Researcher: The target is the IrrE N-terminal-like domain-containing protein from Parvimonas.

Target sequence: MKKSDRLLDIAKSNDIEIVEKYMENSKIEGLYSDNTVLINTIIQEEKYNEVLGHELGHHFTLDGNNLLEHQCKDLQEFFADAWSYREVVPLHKLAQYKLWEYEEWEVLECENITHDFLSKTFEYYKNRFGYDKVKVENYIITFCPEFNVECIY

Starting minibinder sequence: NLGLTPRQTKEFLRIARLVIRYRQVAMEQGIAEEARGDMRSLLYDLLTEFNEEARRRGELQVFIEAALEAFFANPNVPAEEVLRAAAEAAQ

Structure prediction before any mutation:
């Protein structure tokens, strides 16, 4: 519930060790290196999933890509964040929340995420899909001009 | 050196790379000296969990302190050089 079982299972399945350590002398929230994720337990509970998702994103998008890693820091962060948005708040969950008429605070509580992370997730999907209709399962999602979900039978 | 198995060597290098990454980020934030204690504690905790007998005899502690000295003497030190220096000092 607090920690995403899905993210923890992904780490385990890929031999990624998660090290949790309280580090009060630093504002560093998380790090990824060589199949190891470090999470600073000083972070608020609702940031755990987004920090873990971000560091796992580095594993899946950039691990072993030395030239791009050195020259494209902003792009590296973008790919890691994009992975995190898709895995922490997938399209089918967003569709369900919309059809169930969840308020924002209910979504934040269910996913154990911050308002800022959810806002960035929406911006990511808006930029990725633009005005296109996106079909996921039996849902059709539109992000622009307004977030809308239709159920197809 | 401490007679490390190939697996223990891989684990040391992974941990050393994590500590190196931590220092790089701390340097970018201008807090490298404040974070030194965290880096020592992280290295010590992760390495001592895997060799309790060597820890009790002090051999792993000599290894760890030499690794810390090598690591802090050169902020661009590769993990392999840290291992080499620590193994040399522990002999």
């Amino acid at each position: 519930m607090k920690k995403s079982d899905r993210l923890l299972d992904i780490a385990k399945s890929n031999d990624i060790e998660i090290v949790e350590k309280y580090m009060e002398n630093s504002k560093i929230e998380g790090l990824y290196s060589d199949n190891t994720v470090l999470i600073n337990t000083i972070i608020q509970e609702e940031k755990y999933n987004e920090v873990l998702g971000h560091e796992l994103g580095h594993h899946f998008t950039l691990d072993g890509n030395n030239l791009l890693e050195h020259q494209c820091k902003d792009l590296q962060e973008f790919f890691a964040d994009a992975w995190s948005y898709r895995e922490v708040v997938p399209l089918h969950k967003l569709a369900q929340y919309k059809l169930w008429e969840y308020e924002e605070w209910e979504v934040l509580e269910c996913e154990n995420i911050t308002h800022d992370f959810l806002s960035k997730t929406f911006e990511y999907y808006k930029n990725r899909f633009g005005y296109d209709k996106v079909k996921v399962e039996n849902y059709i999602i539109t992000f622009c001009p307004e977030f809308n979900v239709e159920c197809i039978y | 050196n401490l007679g490390l198995t190939p697996r223990q060597t891989k684990e040391f290098l992974r941990i050393a790379r994590l500590v190196i990454r931590y220092r790089q980020v701390a340097m970018e934030q201008g807090i490298a000296e404040e974070a030194r204690g965290d880096m020592r504690s992280l290295l010590y905790d992760l390495l001592t969990e895997f060799n309790e007998e060597a820890r009790r005899r002090g051999e792993l502690q000599v290894f760890i302190e030499a690794a810390l000295e090598a690591f802090f003497a050169n902020p661009n030190v590769p993990a392999e050089e840290v291992l080499r220096a620590a193994a040399e000092a522990a002999q």

Modeller: Every structure and binding outcome discussed here is a computational prediction, and none is a measurement.

Researcher: Asp45, in the binder's second helix, forms a salt bridge with target Lys21. Describe the predicted binding consequence of Asp45Glu.

Modeller: Decline. Glu45 only grazes target Lys21, and a new hydrogen bond from binder Asp38 to target Asn25 does not compensate. The charge is unchanged, so the extra methylene probably puts the carboxylate out of position. The starting design remains the reference, the best design so far, on which each mutant is built and against which it is judged.

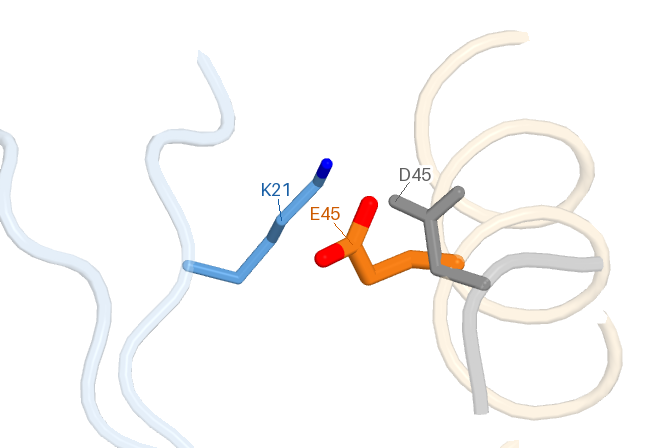
Asp45Glu beside target Lys21, with the old side chain in gray, the new one in orange and the target in blue. These views use one predicted model apiece and draw its polar contacts as dashes; a bond that most other predictions lack is treated as absent in the text.

Researcher: Binder Leu42, in the same helix, rests against target Leu38. Should I prioritize Leu42Tyr when choosing which binders to make?

Modeller: No, deprioritize it; predicted binding falls. The mutant has no reliable bound structure, so its contacts are unknown. A rigid ring with a polar tip may fit poorly where two leucines meet.

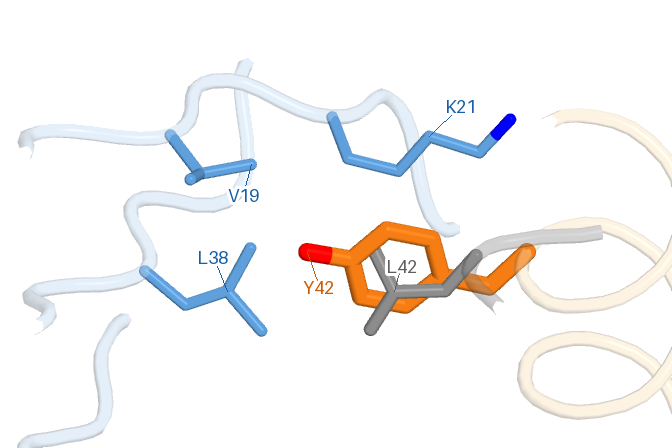
Leu42Tyr with target Val19, Lys21 and Leu38.

Researcher: Tyr22, in the binder's first helix, lies against target Met23, Ile28 and Leu31 and hydrogen-bonds to target Ser26. Suppose Tyr22Arg is introduced. What happens to binding?

Modeller: It is predicted to weaken greatly, and the binder's placement becomes uncertain. The likely cost is that a hydrophobic patch loses its aromatic cover and is offered a charged group that prefers water.

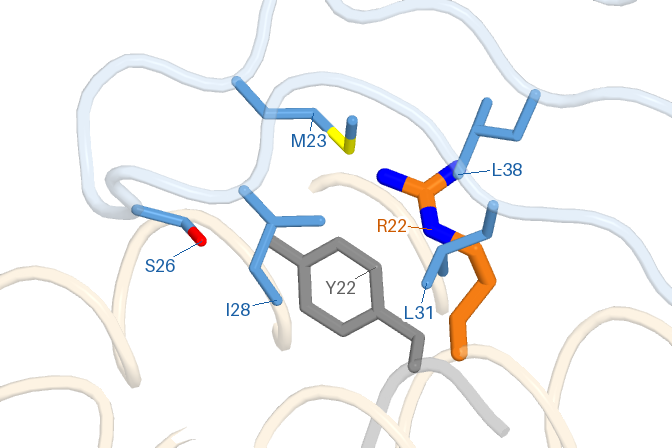
Tyr22Arg laid onto the reference pose, with target Met23, Ser26, Ile28, Leu31 and Leu38.

Researcher: Ile31, in the loop between those binder helices, touches target Ser26. Predict the consequence of Ile31Tyr for target engagement.

Modeller: I expect weaker engagement. Tyr31 reaches target Ser26, Lys27 and Ile28. Binder Arg14 and Arg17 also gain backbone-mediated hydrogen bonds with target Asn35 and Ser33, respectively, and binder Tyr22 settles against target Ser26. These gains do not explain the decline, and they show that more contact need not mean a better design.

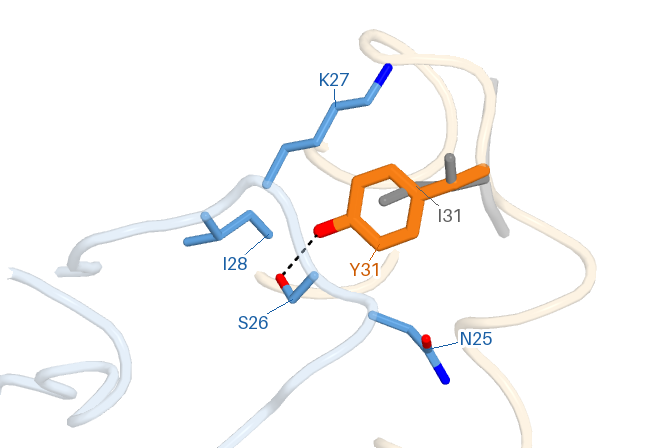
Ile31Tyr with target Asn25, Ser26, Lys27 and Ile28.

Researcher: Ala26, in the binder's first helix, just brushes target Ile28. What is the predicted effect of Ala26Leu on binding?

Modeller: Negligible. Leu26 makes fuller contact with target Ile28, binder Tyr22 leans on target Ser26, and binder Asp38 gains a hydrogen bond to the backbone of target Asn25. Covering more of this target loop apparently adds little, and the mutation is not kept.

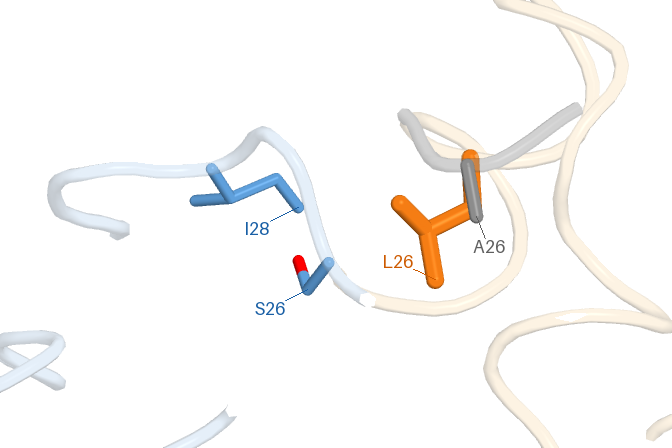
Ala26Leu with target Ser26 and Ile28.

Researcher: Ser41, in the binder's second helix, hydrogen-bonds to target Lys21. Does Ser41Glu deserve priority?

Modeller: Not particularly; predicted binding is about the same. Glu41 makes only glancing contact with the lysine and forms no salt bridge. A loose attraction between the charges may offset the lost hydrogen bond.

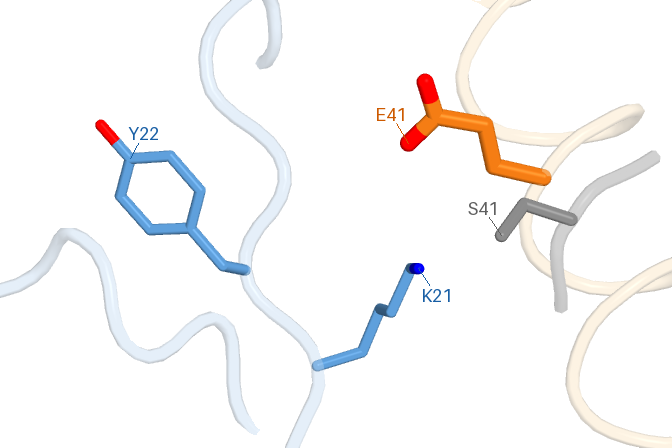
Ser41Glu with the target's Lys21 and Tyr22.

Researcher: Binder Arg57, farther along that helix, has no stable contact with the target. If Arg57Glu is introduced, what happens to binding?

Modeller: The prediction is little change at all. Glu57 also stays clear of the target, which probably explains why reversing the charge is tolerated.

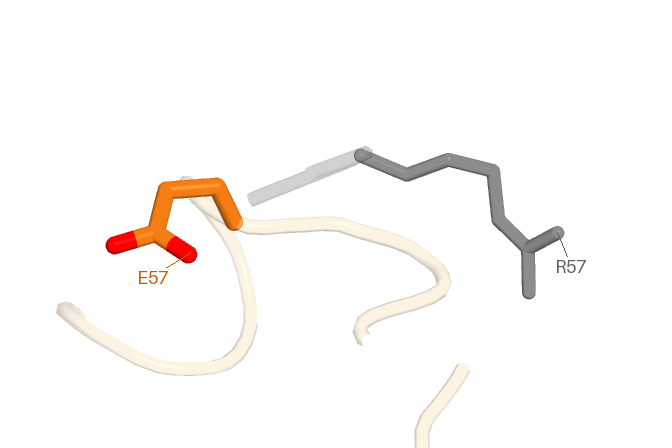
Arg57Glu with the old binder laid onto the new pose and no target residue near enough to draw.

Researcher: Binder Leu42 meets target Leu38 in the reference. Predict the consequence of Leu42Ala for engagement.

Modeller: Much weaker engagement is expected. There is no dependable bound arrangement to inspect, but a lone methyl group probably cannot reach the target leucine and would leave a gap.

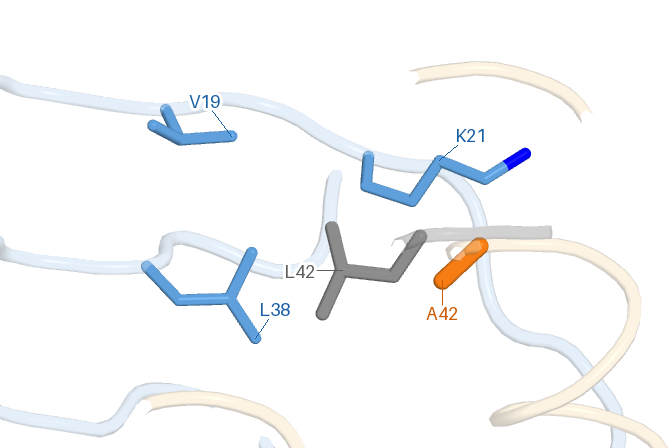
Leu42Ala with target Val19, Lys21 and Leu38.

Researcher: Leu42Arg replaces that same partner of target Leu38. Sum up its predicted binding consequence.

Modeller: Steep decline. Again the binder cannot be placed with confidence. Arginine has the length, but burying its charge against a leucine is probably costly. Together with tyrosine and alanine, it suggests that this position needs both leucine's shape and its nonpolar character.

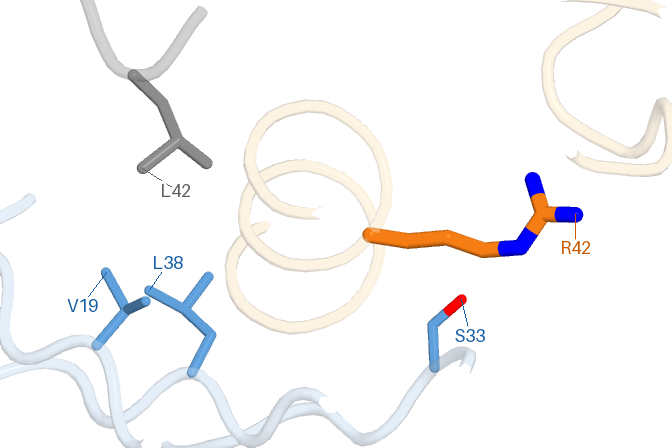
Leu42Arg laid onto the reference pose, with target Val19, Ser33 and Leu38.

Researcher: Leu18, in the binder's first helix, sits against Thr36 and Leu38 on a target strand. Should I prioritize Leu18Gln?

Modeller: No; computed binding falls sharply, and no trustworthy pose emerges. Glutamine is similar in size, but its amide would probably give up water without finding good hydrogen-bond partners here.

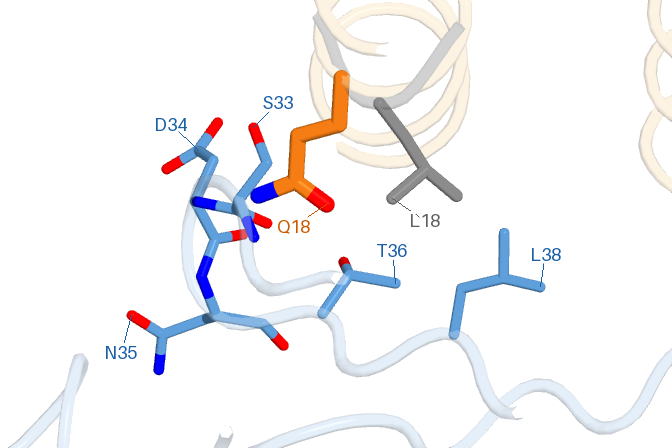
Leu18Gln laid onto the reference pose, with target Ser33, Asp34, Asn35, Thr36 and Leu38.

Researcher: Tyr44, in the binder's second helix, makes no lasting target contact. Suppose Tyr44Arg is introduced. What happens to binding?

Modeller: It is predicted to improve greatly, and this mutant becomes the reference. Arg44 has no lasting target contact either, but the interface shifts. Binder Leu18 gains contact with target Leu31, binder Gln29 with target Lys27, and binder Ile31 with target Asn25. Binder Val25 leaves target Leu31, and the hydrogen bonds from binder Tyr22 to target Ser26 and from binder Ser41 to target Lys21 disappear. The effect may be indirect, through the binder's fold or surface charge; the contacts do not settle it.

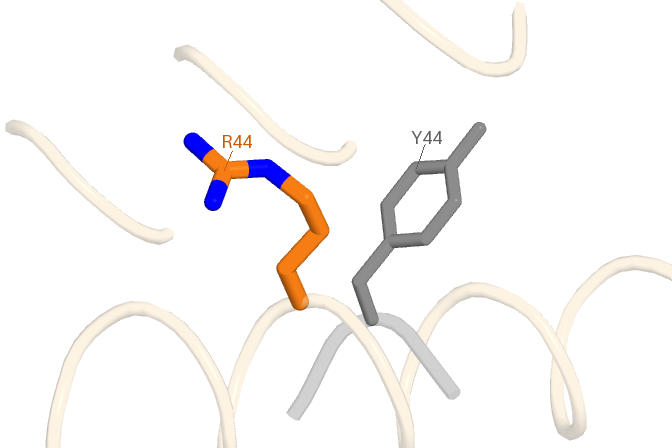
Tyr44Arg, with no target residue near enough to draw.

Researcher: In this reference, binder Tyr22 covers target Met23, Ile28 and Leu31. Predict the consequence of Tyr22Phe for engagement.

Modeller: Essentially no change is expected, so tyrosine stays. Phe22 keeps those partners and adds target Leu38, while binder Gln29 loses target Lys27 and binder Ile31 loses target Asn25. Set beside the arginine mutant, this suggests that the ring does the work and the hydroxyl is dispensable.

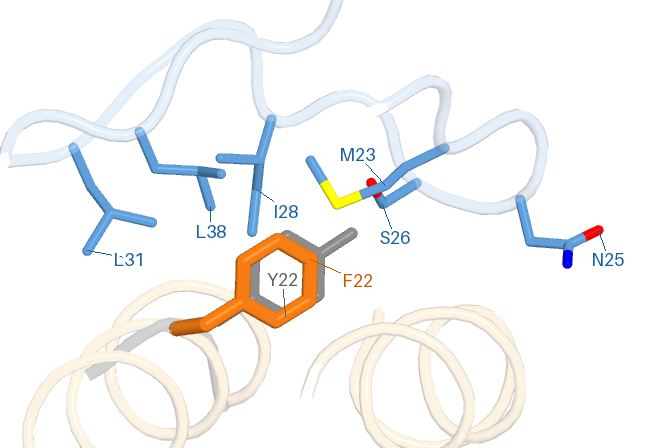
Tyr22Phe with target Met23, Asn25, Ser26, Ile28, Leu31 and Leu38.

Researcher: Binder Leu18 now touches target Leu31 and Thr36. Briefly, what is the predicted binding consequence of Leu18Met?

Modeller: A large decline. Met18 keeps both partners and adds target Ser33 and Leu38. Binder Val25 regains target Leu31, and binder Asp45 gains close contact and a salt bridge with target Lys21. However, binder Arg21, Gln29 and Ile31 lose target Ser33, Lys27 and Asn25, respectively. Hydrophobicity alone seems insufficient: the longer, more flexible side chain may seat the helix differently.

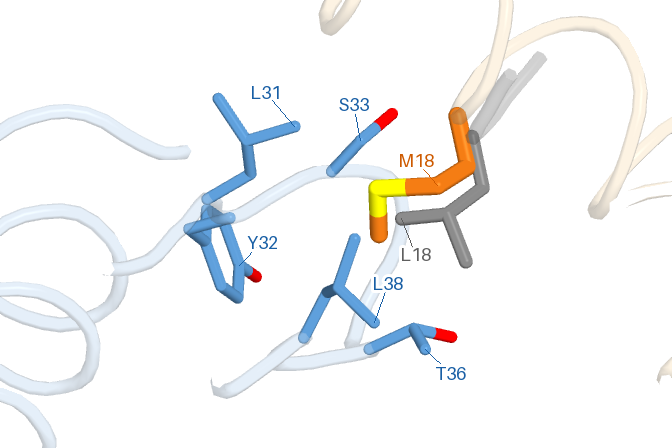
Leu18Met with target Leu31, Tyr32, Ser33, Thr36 and Leu38.

Researcher: Leu18Thr changes the same neighbour of target Leu31 and Thr36. Should it be a priority to make?

Modeller: No; predicted binding drops a long way. Thr18 only skims target Leu31, Ser33, Thr36 and Leu38. It is probably too short and polar to fill the space, and threonine also suits helices less well than leucine does.

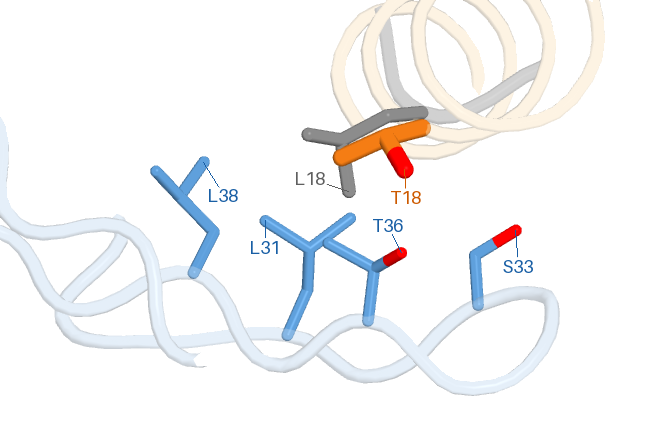
Leu18Thr with target Leu31, Ser33, Thr36 and Leu38.

Researcher: Phe63, in a binder loop, has no persistent contact with the target. What happens to binding if Phe63Ser is introduced?

Modeller: It is predicted to improve, so Phe63Ser joins Tyr44Arg in the reference. Ser63 does not engage the target itself. Elsewhere, binder Tyr22 reaches target Leu38, while target Lys21 trades a salt bridge with binder Glu49 for one with binder Asp45 and a hydrogen bond with binder Ser41. A small polar loop residue might let the helices settle differently, but no direct contact explains the gain.

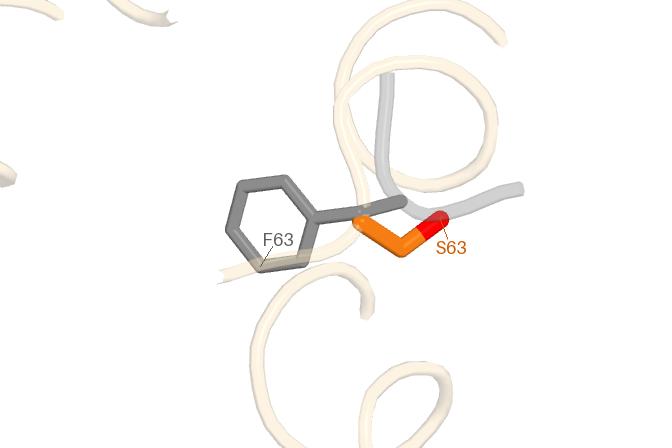
Phe63Ser, with no target residue near enough to draw.

Researcher: Binder Leu18 still lies against target Leu31 and Thr36. Predict the consequence of Leu18Phe for engagement.

Modeller: I expect far weaker engagement. Phe18 touches target Leu31, Ser33, Thr36 and Leu38. Binder Tyr22 and Asp38 gain hydrogen bonds to target Ser26, and that aspartate moves against target Asn25. But binder Arg17 loses its salt bridge with target Asp34, and target Asn25 loses its contact with binder Ile31 and its backbone hydrogen bond with binder Glu34. The bulky ring probably pushes the surrounding interface out of register.

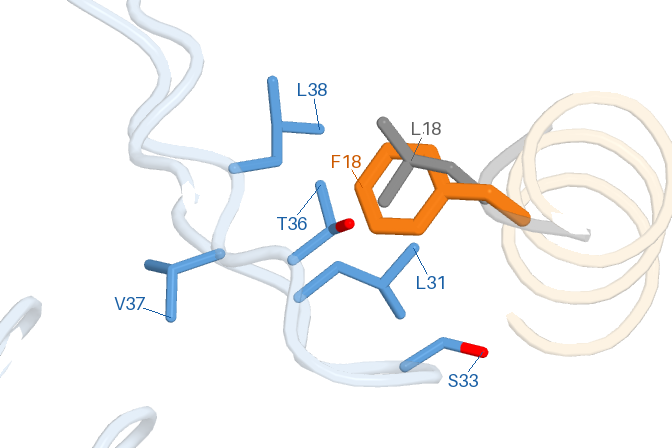
Leu18Phe with target Leu31, Ser33, Thr36, Val37 and Leu38.

Researcher: Binder Asp45 has a salt bridge to target Lys21 in the current reference. Give the predicted binding effect of Asp45Tyr.

Modeller: Negligible. Tyr45 lies against the lysine, so contact between the ring and the lysine's hydrocarbon stem may replace the salt bridge. The earlier glutamate, in the starting design, offers neither interaction. Aspartate stays.

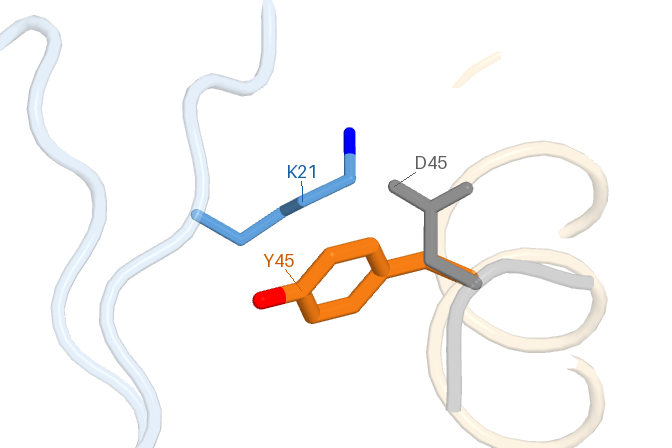
Asp45Tyr with target Lys21.

Researcher: Asp38, in the binder's second helix, touches target Met23 and hydrogen-bonds to the backbone of target Glu24 and Asn25, as well as to that asparagine's side chain. Should I prioritize Asp38Met?

Modeller: No, deprioritize it; modelled binding falls. Met38 touches the same target residues but makes none of those hydrogen bonds. Target Asn25 also loses its contact with binder Ile31 and its backbone hydrogen bond with binder Glu34. The carboxylate probably anchors this target loop in a way that a nonpolar side chain cannot.

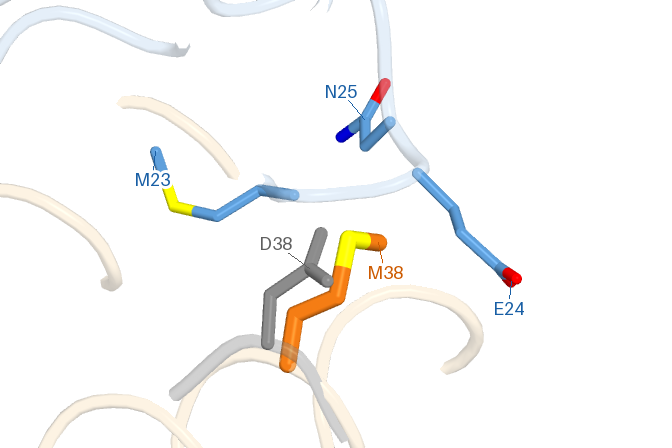
Asp38Met with target Met23, Glu24 and Asn25.

Researcher: Which design ranks best overall?

Modeller: Tyr44Arg+Phe63Ser, which is predicted to bind far better than the starting design, although neither mutated residue holds a steady contact with the target.

Final sequence: NLGLTPRQTKEFLRIARLVIRYRQVAMEQGIAEEARGDMRSLLRDLLTEFNEEARRRGELQVSIEAALEAFFANPNVPAEEVLRAAAEAAQ

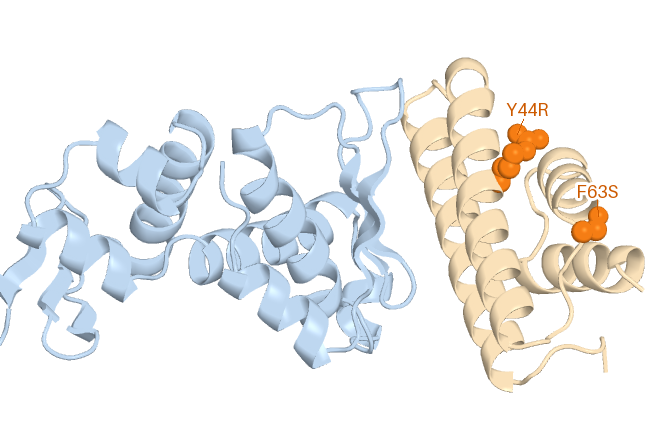
The whole final complex, with the target in pale blue, the binder in pale orange and the side chains of binder Arg44 and Ser63 as orange spheres.

Researcher: What does this target want from a binder?

Modeller: The predictions favor a closely fitted hydrophobic centre made of binder positions 18, 22 and 42, facing target Met23, Ile28, Leu31, Thr36 and Leu38. Leucine outranks every alternative tried at 18 and 42, while 22 is served by an aromatic ring, either tyrosine or phenylalanine.

Around that centre, they favor aspartate at binder position 38 to hydrogen-bond with the target loop at Glu24 and Asn25, and a residue at 45 that engages target Lys21, as aspartate or tyrosine does. The final model also has salt bridges from binder Arg17 to target Asp34 and from binder Glu28 to target Lys73, though no mutant tests them directly. Away from the target, arginine at 44 and serine at 63 are preferred to the starting aromatics, for uncertain reasons. Binder positions 26, 41 and 57 tolerate the mutations tried without benefiting.

The predictions argue against tyrosine at binder position 31, methionine at 38 and glutamate at 45. Above all, they argue against putting charge or a polar amide into the hydrophobic centre, or changing the size and shape of its leucines, even when the replacement touches more of the target.